User: A tryptophan sits among acidic residues on a strand of my target, a DUF2199 domain-containing protein from Alphaproteobacteria. How does my 69-residue minibinder meet it?

Target: MTSSERVFEYTCVCCGIPCKGTPAFGYDMPIEVMDIPEDERLERVWLDADICAIDDRQFFVKGLLDIPVQGVKEPLSWGLWVTQTEEELNAYEDTRGSDRTGVVTRGQITVTMPGYHCLDQSGKNHRLSCELIGQPCGLRPIINLHPSKHILYRDHKFGISWDRAIELVARVPHH

Starting binder: MKFSKKPEERPDHPRIMKAVRLLRKYFHSKGLRVLGFNVEVLGEREANAYFLVRTPEGEEVELEYYLIV

Model: Structures and binding outcomes here are all computed, not measured. The target's Trp46 is surrounded by binder residues Arg10, Met17, Val20, Arg21, Arg24 and Phe37, while basic side chains on the binder's first helix pair with target Glu86, Glu93 and Asp94.

User: On that helix, Arg24 lies against target Trp46 and hydrogen-bonds to the Glu43 backbone. Is R24V predicted to bind more strongly than the start?

Model: No, far more weakly, with no reliable placement on the target. Valine probably lacks the reach, and its side chain cannot hydrogen-bond.

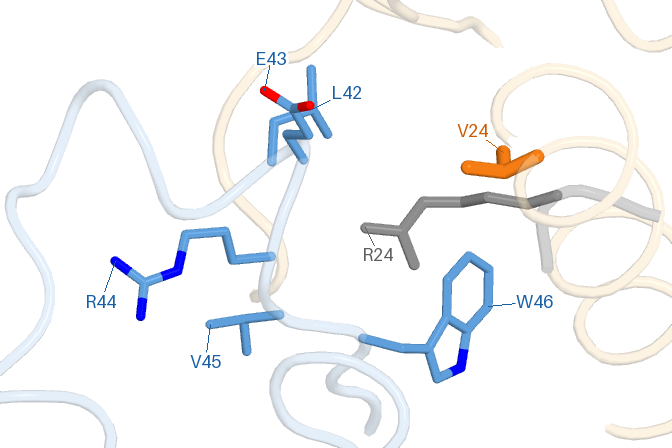
R24V near target residues Leu42 to Trp46, with the old side chain gray, the new one orange and the target's residues blue. In every panel, a dashed line is a polar contact in that particular model; the text follows the consensus of the predictions, so the two can differ.

User: Binder Arg21, a turn away, touches target Trp46, hydrogen-bonds to Asn90 and forms a salt bridge with Glu93. Does R21S favour modelled binding?

Model: It strongly disfavours it, leaving the complex uncertain. Serine is likely too short to span those partners.

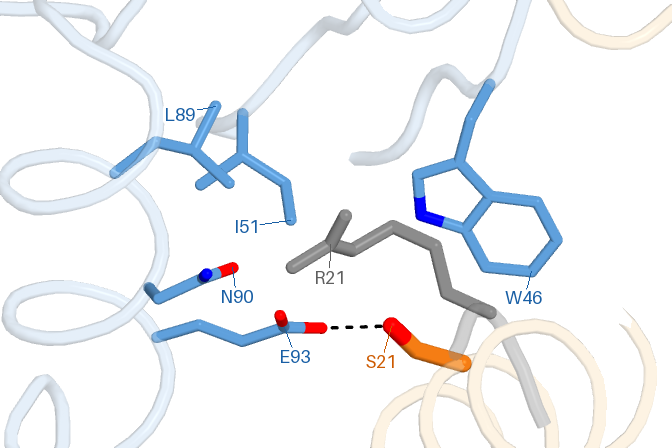
R21S with target Trp46, Asn90 and Glu93.

User: R24I puts a larger hydrophobe than valine beside target Glu43 and Trp46. Is it a predicted improvement or a liability?

Model: A liability, and no dependable binding mode emerges. Nonpolar bulk apparently cannot replace arginine's long, polar-tipped chain.

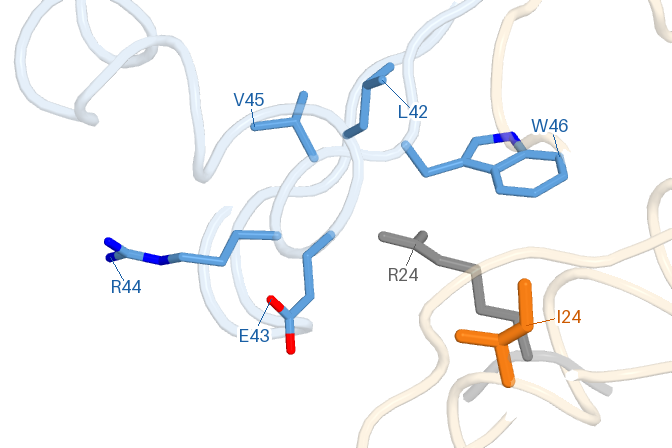
R24I with target residues Leu42 to Trp46.

User: R21E reverses the charge facing target Trp46, Asn90 and Glu93. Is stronger binding expected?

Model: No, much weaker, without a convincing docked structure. Glutamate probably repels target Glu93, though the serine result suggests that losing arginine is costly in itself.

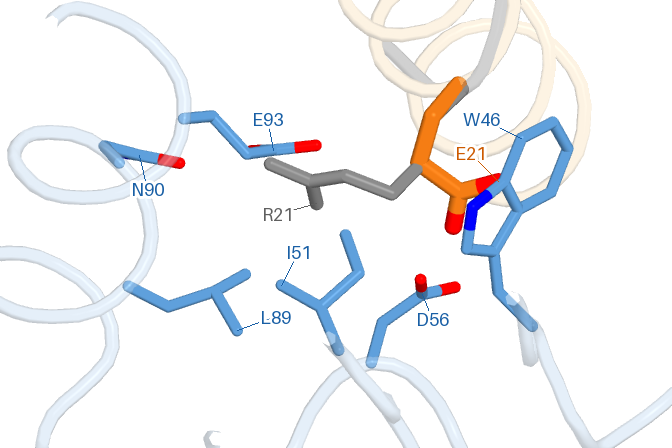
R21E laid onto the starting pose, with target Trp46, Asn90 and Glu93.

User: Does R24T, a small polar replacement for the arginine contacting target Glu43 and Trp46, favour predicted binding?

Model: It disfavours it heavily, and the binder's position is unresolved. Threonine's hydroxyl likely falls short of the target backbone, and its branching suits helices poorly.

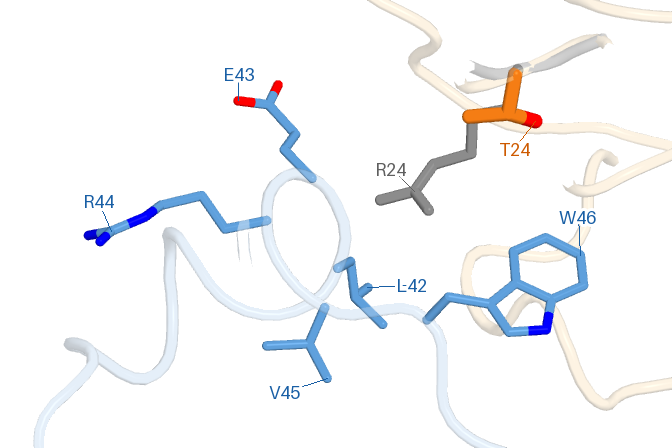
R24T laid onto the starting pose, with target residues Leu42 to Trp46.

User: Binder Met17 rests on target Trp46 from the same helix. Does M17G help or hurt in the model?

Model: It hurts, and no trustworthy arrangement appears. Glycine presumably uncovers part of the tryptophan and may loosen the helix.

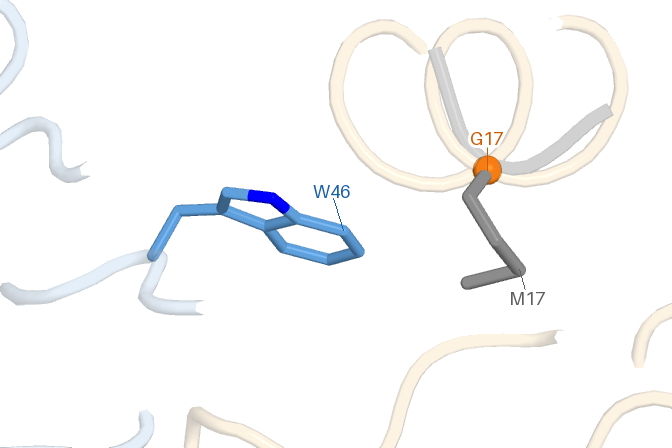
M17G with target Trp46.

User: R24H offers a ring where arginine meets target Glu43 and Trp46. Is computed binding stronger?

Model: No, far weaker, again with uncertain docking. Like the other replacements here, histidine is shorter than arginine and largely uncharged, so reach or charge probably matters.

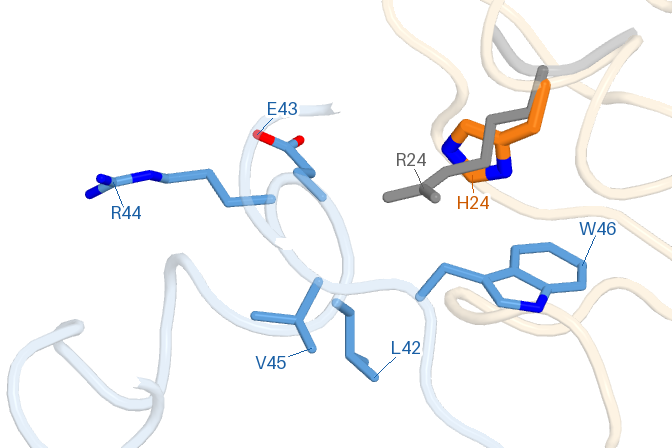
R24H laid onto the starting pose, with target residues Leu42 to Trp46.

User: The binder's helical Lys25 touches target Asp56 and forms a salt bridge with Glu86. Is K25E favourable?

Model: It sharply disfavours predicted binding, giving no credible complex. A carboxylate between two acids is likely repelled. The start remains the current lead.

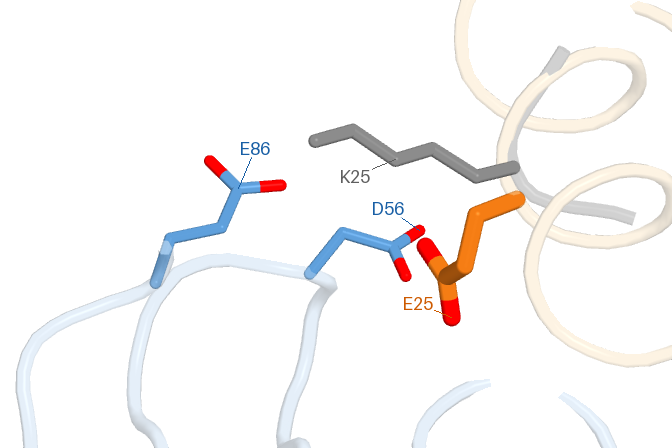
K25E laid onto the starting pose, with target Asp56 and Glu86.

User: Binder Pro14, early in the helix, grazes target Arg96. Is P14V an improvement or a liability?

Model: Neither; it is predicted to be neutral and is not kept. Valine settles against target Arg96 and the pose shifts. Binder Met1 gains target Tyr27 and Val172, and binder Phe3 gains Phe25, while binder Lys5 and Arg10 leave target Leu42 and Trp46. These changes may cancel.

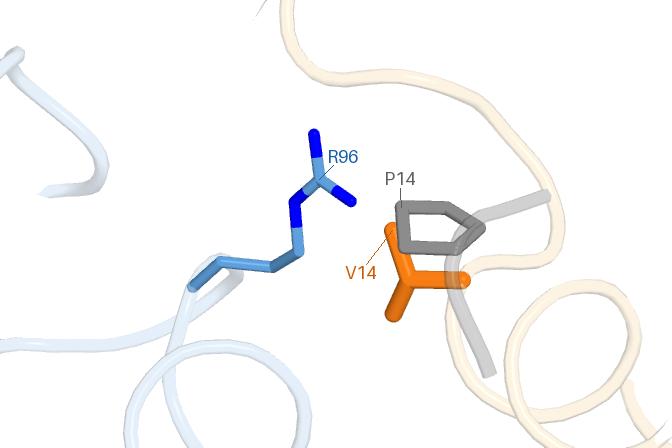
P14V with target Arg96.

User: Glu9, in the binder's opening loop, has no steady target contact. Is the E9D variant a stronger binder?

Model: Yes, it is predicted to be stronger and becomes the current lead. The pose shifts, but Asp9 has no steady partner either, so its contacts do not explain the gain.

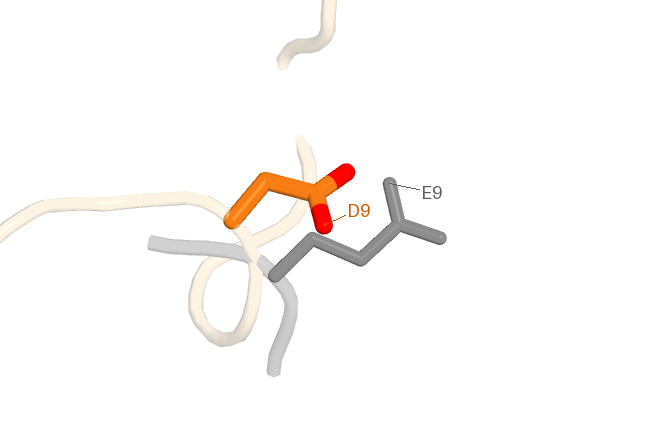
E9D, with no target residue close enough to draw.

User: Arg33, on the binder's first strand, leans on target Glu43 in a salt bridge. Does adding R33K favour or disfavour binding?

Model: Neither, by prediction, so arginine stays. Lysine touches target Glu43 without the bridge, and binder Arg21 loses its packing against target Glu93 as the pose moves. The bridge to Glu43 seems dispensable.

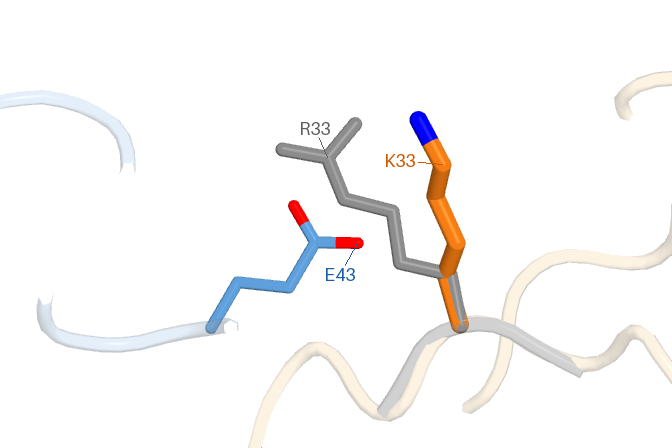
R33K with target Glu43.

User: K25R keeps the positive charge beside target Asp56 and Glu86. Does this step help or hurt?

Model: It hurts predicted binding badly. Arginine touches both acids, retains the salt bridge and adds a hydrogen bond to the target's Asp56 backbone, none of which explains the drop. Its bulk may displace the helix, since the pose shifts and binder Arg21 stops packing against target Glu93, although R33K tolerates that same loss.

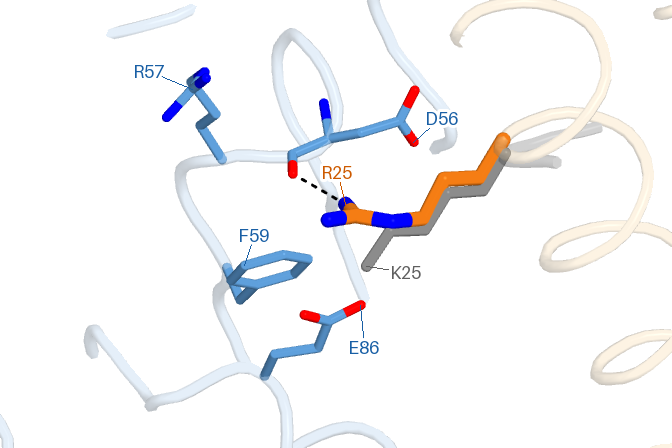
K25R with target Asp56, Arg57, Phe59 and Glu86.

User: M17W replaces the methionine lying against target Trp46. Does it bind more strongly than the current lead?

Model: Yes, far more strongly in the prediction, and it is carried forward with E9D. Trp17 meets target Trp46, probably burying more surface with its broad ring. In the adjusted pose, binder Pro7 contacts target Trp46 and Leu47, and binder Asp9 forms a backbone-to-backbone hydrogen bond with target Ala49. Binder Arg24 loses its hydrogen bond to target Glu43, so that particular bond appears inessential.

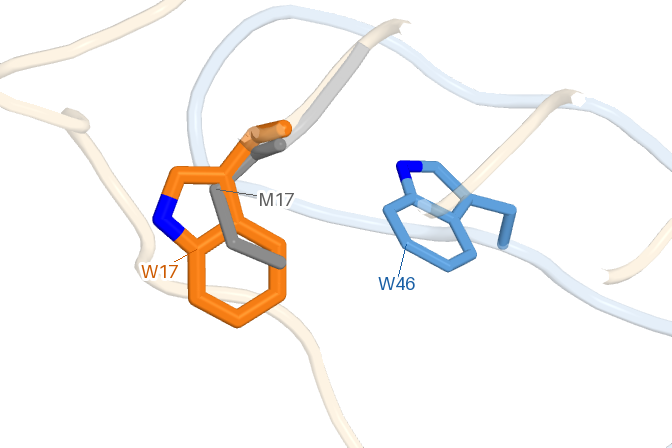
M17W with target Trp46.

User: Binder Glu8, in the loop, only brushes target Asp48. Does E8L favour binding?

Model: It greatly disfavours modelled binding. Leucine merely skims target Lys62 and Arg140. The binder repositions, its Met1 and Phe3 reaching target Tyr27, Phe25 and Val172, while its Lys5 and Pro7 lose target Leu42, Trp46 and Leu47. The mutation may pull the loop out of a better seat.

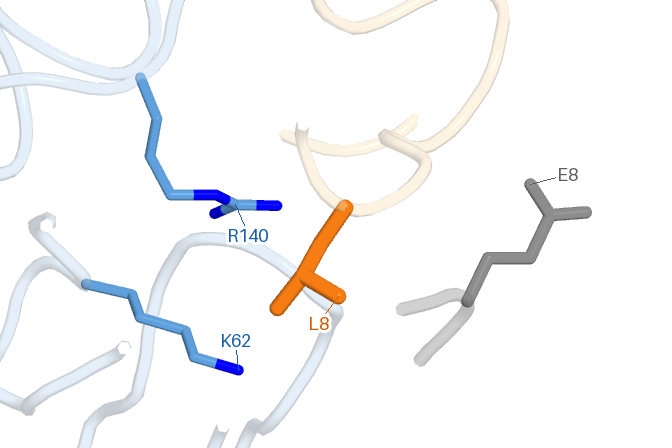
E8L with target Lys62 and Arg140, the old binder laid onto the new pose.

User: The binder's helical Leu22 makes only slight contact with target Asn90. Is L22S a benefit or a liability?

Model: A large predicted liability, with no reliable docking. So slight a contact hardly explains that; leucine may instead support the binder's own fold.

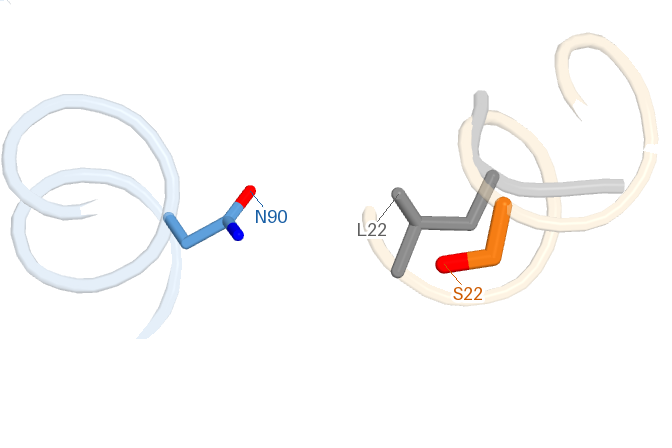
L22S laid onto the current lead's pose, with target Asn90.

User: Binder Lys5, in the loop, lies against target Leu42. Is K5M stronger?

Model: Yes, computed binding is stronger, and the mutation joins the current lead. Met5 touches both Leu42 and Glu43 of the target, although binder Arg24 loses a hydrogen bond to the target's Val45 backbone. A flexible nonpolar chain probably suits the leucine better than a charged one.

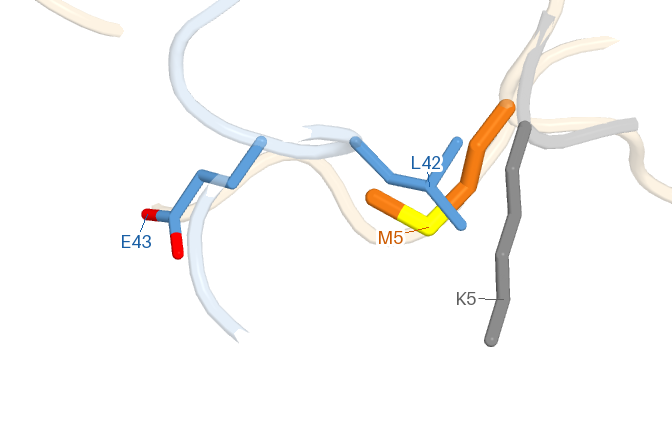
K5M with target Leu42 and Glu43.

User: The binder's helical Lys18 touches target Asn90, Glu93 and Asp94, hydrogen-bonding to the Asn90 backbone and pairing with Asp94's charge. Does K18H favour binding?

Model: It strongly disfavours predicted binding. Histidine hydrogen-bonds to all three, but the salt bridge disappears. Binder Pro14 also leaves target Arg96, and binder Arg15 loses its hydrogen bond to the target's Asp94 backbone. On this acidic patch, charge and reach likely outweigh extra hydrogen bonds.

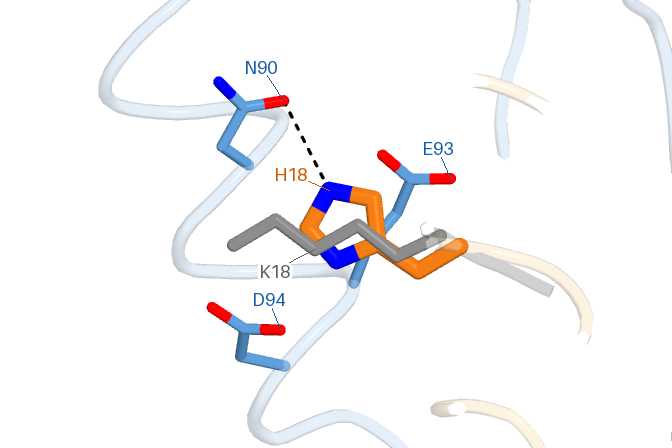
K18H with target Asn90, Glu93 and Asp94.

User: Which design ranks highest overall?

Model: The one carrying K5M, E9D and M17W, with a confidently modelled interface and far better predicted binding than the start: MKFSMKPEDRPDHPRIWKAVRLLRKYFHSKGLRVLGFNVEVLGEREANAYFLVRTPEGEEVELEYYLIV

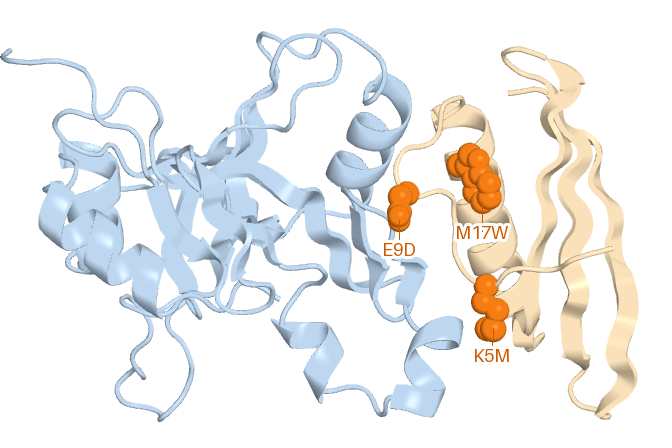
The final complex, with the target pale blue, the binder pale orange and side chains that differ from the start as orange spheres.

User: What does this target want from a binder?

Model: The predictions favour enclosing target Trp46, with a large aromatic side chain at binder position 17 supported by Pro7, Val20, Arg21, Arg24 and Phe37. Around it, they favour long positive side chains: binder Lys18 for target Asp94, Arg21 for target Glu93, and Lys25 for target Glu86. In the binder's loop, they prefer methionine at 5 against target Leu42, aspartate at 9 and glutamate over leucine at 8. Position 14 tolerates valine, and 33 tolerates lysine.

They argue against shortening binder Arg21 or Arg24, facing the target's acids with more acids, or stripping the hydrophobic side chains from 17 and 22. Even swaps that add hydrogen bonds, such as histidine at 18 or arginine at 25, are predicted to bind much more weakly than the lysines they replace.